The target was a glutaredoxin family protein from Staphylococcaceae.

Target sequence: MRLKLLMRNNCKLCDDAMIQLKLALDGFEDVGYESINIDFDDTLQEKYMLRIPVIMHQDKVIQEGIIDFFTIHEYIDGYFTHLGE

Starting binder sequence: NSEIDKLQEEAADAVDDFDVEGVEAVLDELLAVVPDPLPSEIAEFERQKKELLHILAFKKKKGQKGKEFKELLKHWVKLISEFLQDVIEAKANQ

Modelled complex:
């Protein structure tokens, strides 16, 4: 499982989101994330510039703006629970 | 500020012990160092304090397994302390 964090440099909300995301991932095996700086992609910048930070999984937005540990943690738990189905 | 630095270290030690009440007490002492904080400054501090304590209590109850949790939470305490230090410096310039 790999999550995406859409972000930019010099973004306080993005720095806060990274802490929440790392806290939520910590303790799960086989879960990672990648940071995507939208300033290097004009299409991403147009779509997400007013919405960052954005957490995505499989091209779906999980959460945006104010990122919260419990939302992301519950998503990861739910993903692995449904995989066992 | 040496008082904020000392309290930050005390909060970090309480995080290491999963001492939720200890972290809360030290965070409250940190805010108390700030002279005449604005309602908006108090609200932002309380929002971060509430979230931090909630996560710490959740991980204490669940049994923490990750290796980064304590360091991430201590980093967050440091950021709260820096926010309060910025408030103190803004007051000194008034």

Every gain, loss and neutral effect described here is a computational estimate, and the structures too were modelled rather than measured.

## Mutant 1: position 69

The first mutation was F to V at position 69, in helix 4 of the binder, and predicted affinity rose sharply. The phenylalanine had rested on target L23, with a backbone hydrogen bond to target D26. Valine lay against D26 instead, and binder E68 lost its own backbone hydrogen bond to that residue.

Meanwhile, binder K59 gained a salt bridge to target D26, packed against target L23 and hydrogen-bonded to its backbone. The smaller side chain probably made room for the lysine. This mutant became the template, the design on which further mutations were built.

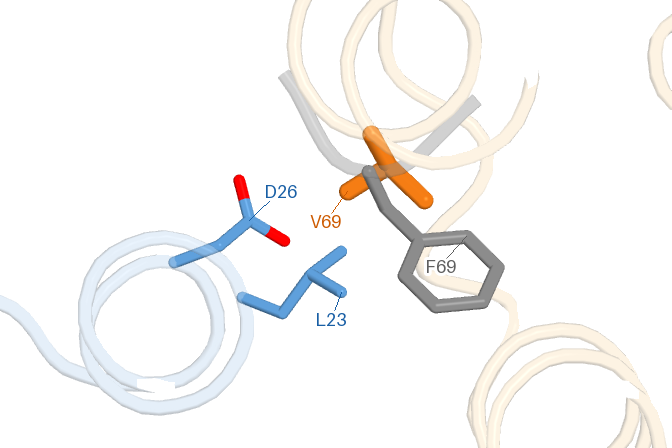
F to V at position 69, with the old side chain in gray, the new one in orange, and target L23 and D26 in blue. Here and below, any dashes link polar atoms that lie close in one sampled model; the discussion ignores those that don't recur across predictions.

## Mutant 2: positions 51 and 59

With E to K at position 51 and K to R at position 59, both in helix 3, the binder was predicted to bind much more weakly. In the template, E51 sat near the like charge of target D68, while K59 engaged target L23, D26 and F69. The mutant could not be placed reliably on the target. Arginine's broader head may have fitted the lysine's site poorly, but the two effects could not be separated.

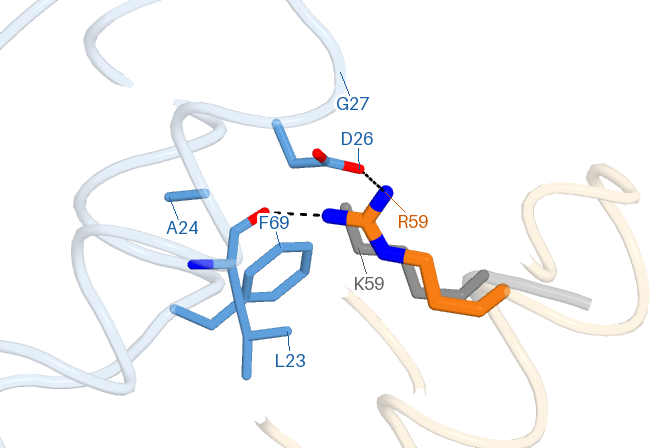
K to R at position 59, near target L23, D26 and F69.

## Mutant 3: positions 58 and 69

Pairing F to L at position 58 with V to Y at position 69 made predicted affinity fall steeply. Binder F58, in helix 3, had lain against target F69, F70 and H73, and binder V69 against target D26. No trustworthy bound arrangement emerged. Losing the ring at 58, restoring bulk at 69, or both could have been responsible.

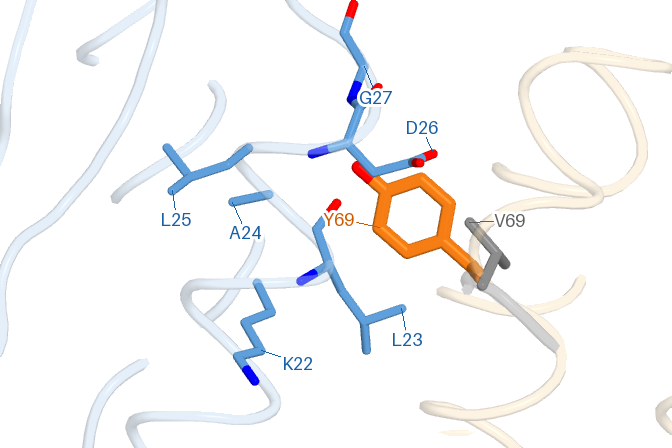
V to Y at position 69, with the mutant overlaid on the template's pose, near target K22, L23 and D26.

## Mutant 4: positions 51 and 54

This mutant carried E to S at position 51 and H to R at position 54, and it was predicted to bind more tightly. Serine removed the negative charge near target D68 and just grazed target Q20. Arginine leaned on target F70, as histidine had, and binder R47, also in helix 3, gained a contact with target I66. Relief of charge repulsion was a plausible cause, although neither mutation was tested alone. Both were carried into the template.

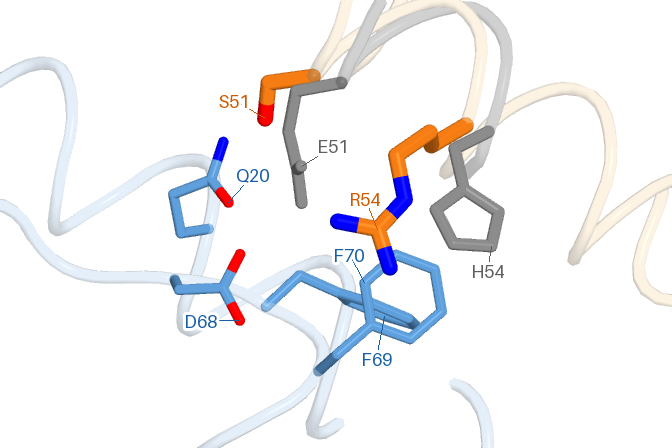
E to S at position 51 and H to R at position 54, with target Q20, D68, F69 and F70.

## Mutant 5: position 59

K to A at position 59 brought a large fall in predicted affinity, and the binding geometry became uncertain. Lysine had offered a long aliphatic stem to target L23 and F69, a hydrogen bond to the L23 backbone, and a positive charge to target D26. Alanine's methyl group has neither that reach nor that polar tip, so the result suggested that K59 was an anchor.

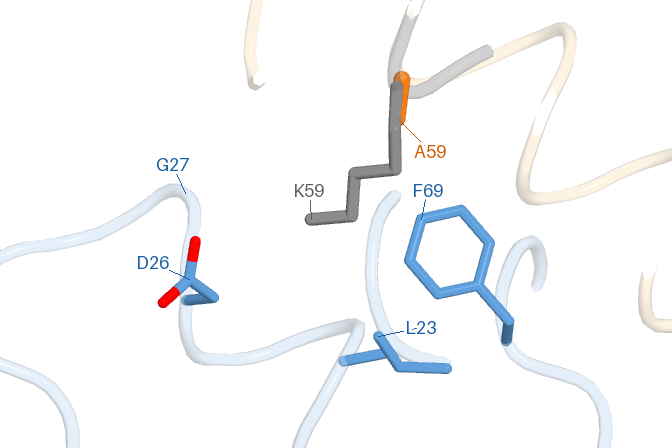
K to A at position 59, beside target L23, D26, G27 and F69.

## Mutant 6: position 55

After I to M at position 55, in helix 3, the binder was predicted to bind far more weakly. Isoleucine had touched target F69 and F70, whereas methionine touched target L23 and F69, and binder K59 lost its contact with target F69. Both side chains are hydrophobic, so the stiffer, branched shape of isoleucine may have mattered. The contacts alone did not explain so large a loss.

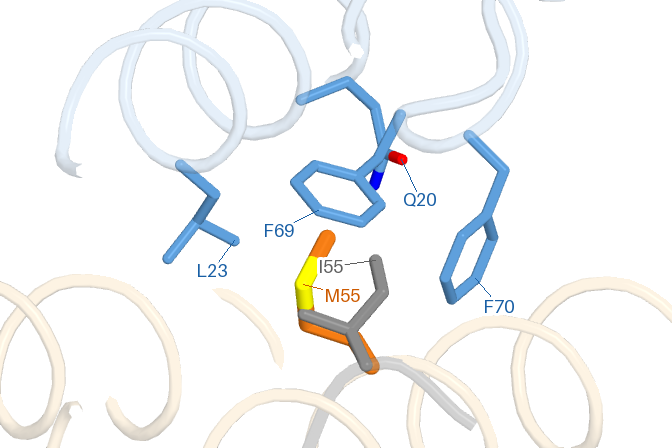
I to M at position 55, with target Q20, L23, F69 and F70.

## Mutant 7: positions 58 and 73

When F to N at position 58 was combined with L to V at position 73, predicted affinity fell a long way. The modelled complex was too uncertain to interpret. A small polar amide had replaced the ring facing target F69, F70 and H73, and the helix 4 side chain that met target L23 had been shortened. Either could have cost hydrophobic packing.

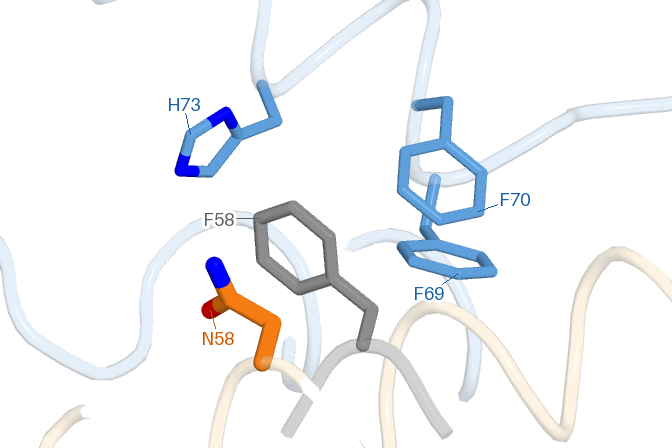
F to N at position 58, facing target F69, F70 and H73.

## Mutant 8: positions 54 and 69

The mutations here were R to G at position 54 and V to D at position 69, and predicted affinity fell markedly. Glycine kept only a trace of arginine's contact with target F70, and it also tends to destabilize helices. Aspartate lay against target L23 and D26, bringing like charges together. Binder K59 lost its salt bridge to D26, although binder I55 gained a contact with L23. Repulsion and lost packing may both have contributed.

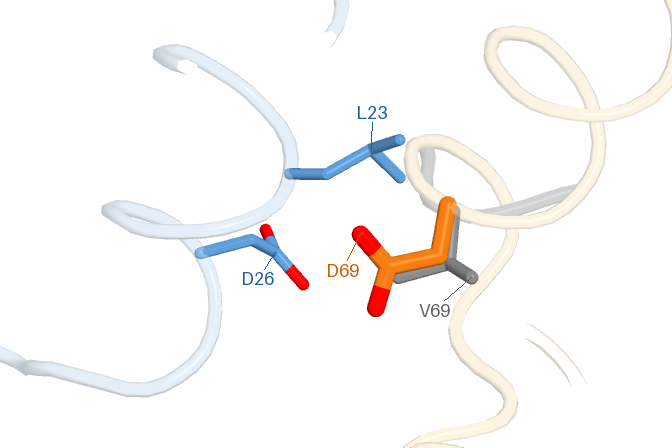
V to D at position 69, next to target L23 and D26.

## Mutant 9: position 76

With W to M at position 76, in helix 4, predicted affinity rose. Tryptophan had spanned target I19 and L23, while methionine met only I19. Around it, binder S51 gained a hydrogen bond to target Q20, binder L72 reached target I19, and binder I55 exchanged target F70 for L23. The slimmer, more flexible side chain seemed to let its neighbours settle against the target helix. M76 joined the template.

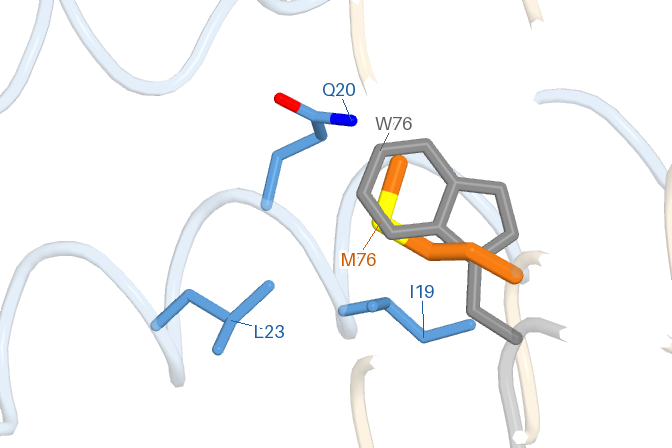
W to M at position 76, with target I19, Q20 and L23.

## Mutant 10: position 16

D to N at position 16, in the binder's first helix, left predicted affinity essentially unchanged. Neither residue made a persistent contact with the target, which probably explained why removing the charge mattered so little. The template kept aspartate.

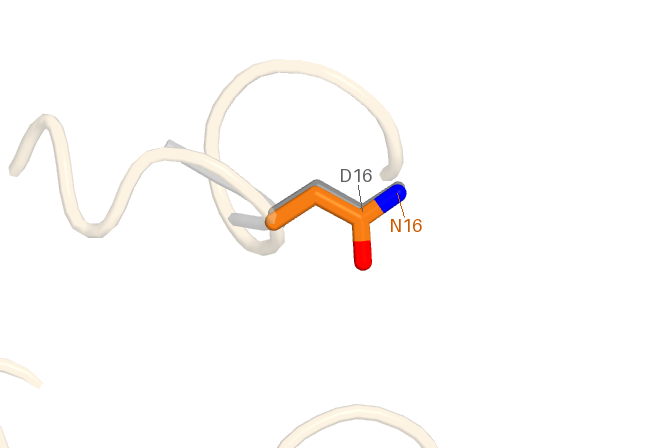
D to N at position 16, with no target residue close enough to be drawn.

## Mutant 11: positions 68 and 72

A binder bearing E to K at position 68 and L to P at position 72, both in helix 4, was predicted to bind more weakly. Position 68 stayed peripheral, with glutamate brushing target K22 and lysine brushing target L23 and D26. Leucine had covered target I19, K22 and L23, but proline retained only L23. Since proline also interrupts helical hydrogen bonding, it was the likelier cause, though this pair did not isolate it.

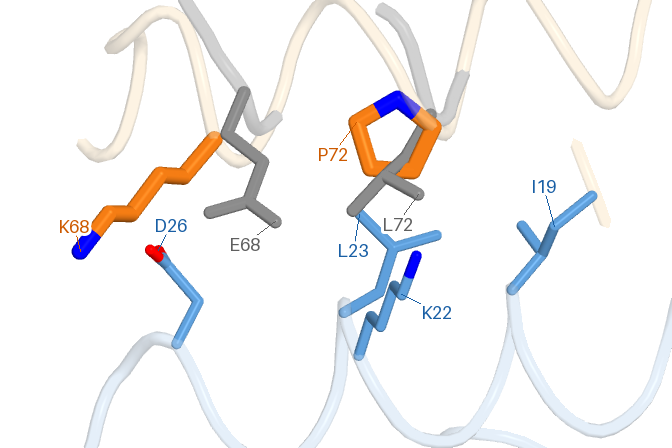
L to P at position 72 and E to K at position 68, with target I19, K22, L23 and D26.

## Mutant 12: position 64

Following Q to K at position 64, in a binder loop, predicted affinity held steady. Both side chains only skimmed target D26 and G27. The added positive charge formed no salt bridge, suggesting that merely being near an acidic residue was not enough. Glutamine stayed.

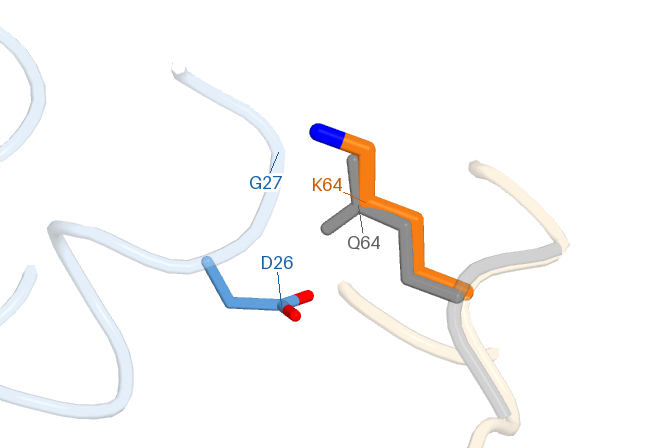
Q to K at position 64, near target D26 and G27.

## Mutant 13: position 58

F to Y at position 58 made no appreciable difference to predicted affinity. Tyrosine preserved the packing against target F69 and F70 and hydrogen-bonded to target H73, which phenylalanine had simply rested on. The new bond may only have repaid the cost of taking the hydroxyl out of water. The template retained phenylalanine.

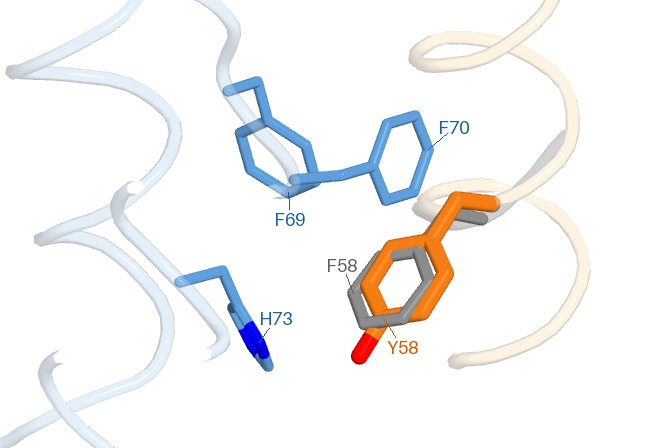
F to Y at position 58, against target F69, F70 and H73.

## Mutant 14: position 72

L to V at position 72 lowered predicted affinity. Valine still touched target L23 but gave up leucine's contacts with target I19 and K22. Further away, binder R47 parted from target I66 and binder L79 from target D16. Proline had lost the same local contacts, so leucine's reach appeared to matter here.

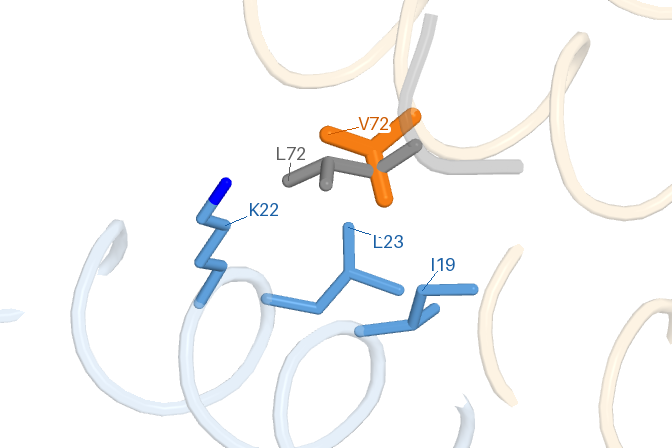
L to V at position 72, beside target I19, K22 and L23.

## Mutant 15: position 69

With V to H at position 69, the mutant was predicted to bind more weakly. Histidine kept valine's contact with target D26 and added a hydrogen bond to it, but the salt bridge from binder K59 to D26 disappeared. That bridge had also been absent with phenylalanine or aspartate at 69. Valine's merit probably lay in leaving it undisturbed.

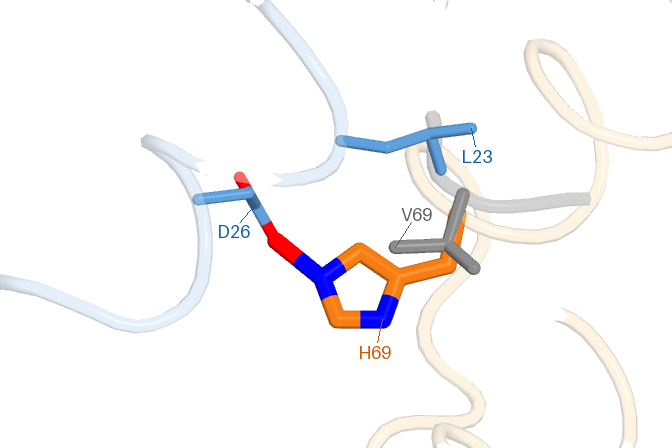
V to H at position 69, with target L23 and D26.

## Mutant 16: positions 54 and 75

Together, R to M at position 54 and H to E at position 75 left predicted affinity about level. Methionine took over arginine's contact with target F70, and glutamate, in helix 4, took over histidine's with target I19. Packing seemed to count for more than charge at these sites, although opposing effects could have cancelled. Neither mutation was kept.

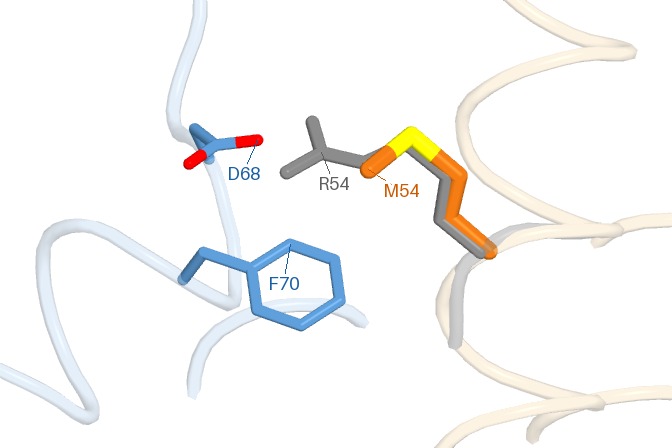
R to M at position 54, near target D68 and F70.

## Mutant 17: position 86

D to W at position 86, late in helix 4, had little effect on predicted affinity. Aspartate had formed a salt bridge with target K12, whereas tryptophan found no lasting partner on the target. The bridge apparently contributed little, as is common for ion pairs exposed to water. The template was unchanged.

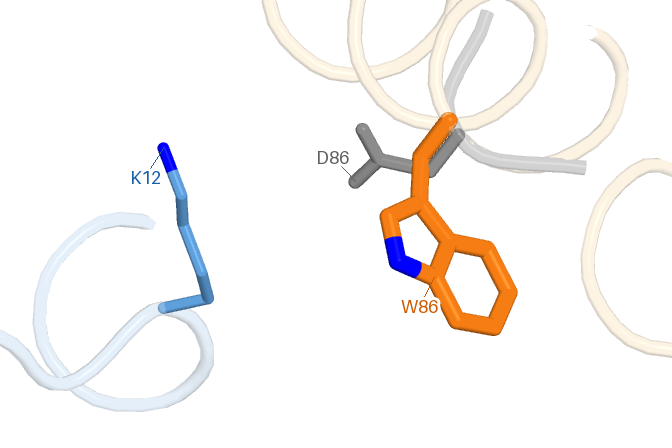
D to W at position 86, with target K12.

## Mutant 18: position 58

On changing F to M at position 58, predicted affinity fell. Methionine touched target F69, F70 and H73 just as phenylalanine had, so the identity of the partners did not explain the loss. Given that tyrosine was tolerated, a flat, rigid ring probably suited this aromatic patch better than a flexible chain.

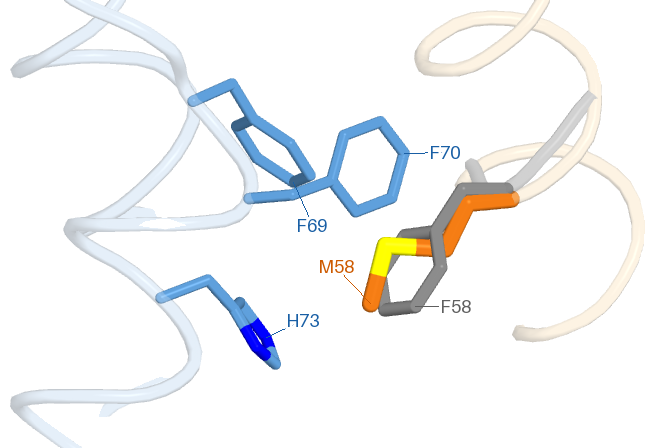
F to M at position 58, facing target F69, F70 and H73.

## The resulting design

Mutant 9 was the best design overall and was predicted to bind far more tightly than the starting binder. It carried E to S at position 51, H to R at position 54, F to V at position 69 and W to M at position 76.

Final binder sequence: NSEIDKLQEEAADAVDDFDVEGVEAVLDELLAVVPDPLPSEIAEFERQKKSLLRILAFKKKKGQKGKEVKELLKHMVKLISEFLQDVIEAKANQ

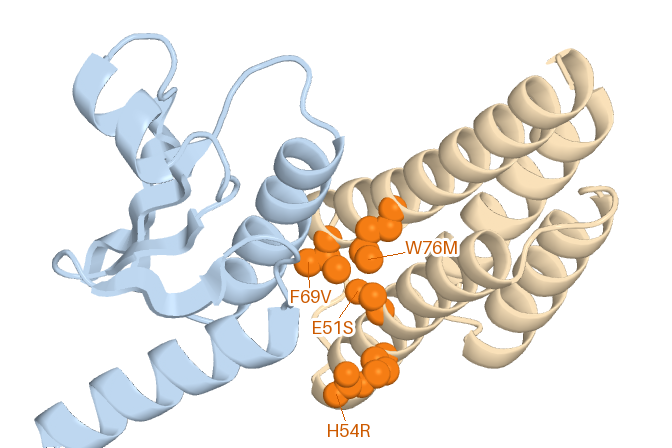
The whole final complex, with the target in pale blue, the binder in pale orange, and side chains that differ from the start as orange spheres.

## What this target wants from a binder

Along binder helix 3, the predictions favored an aromatic ring at 58 against target F69, F70 and H73, and isoleucine at 55 against target L23 and F69. They strongly favored lysine at 59, which combined hydrophobic packing with a salt bridge to target D26. A small neutral residue at 51 and a long side chain at 54, resting on target F70, did well as a pair.

Along helix 4, they favored compact valine at 69, leucine at 72 spanning target I19, K22 and L23, and methionine over tryptophan at 76. Binder L73, H75 and L79 completed this face but were never varied alone.

The models argued against shortening K59 or L72, removing the ring at 58, or placing methionine at 55. Bulky residues at 69 were also disfavored and, on the weaker evidence of paired mutations, so were acidic side chains close to target D26 or D68.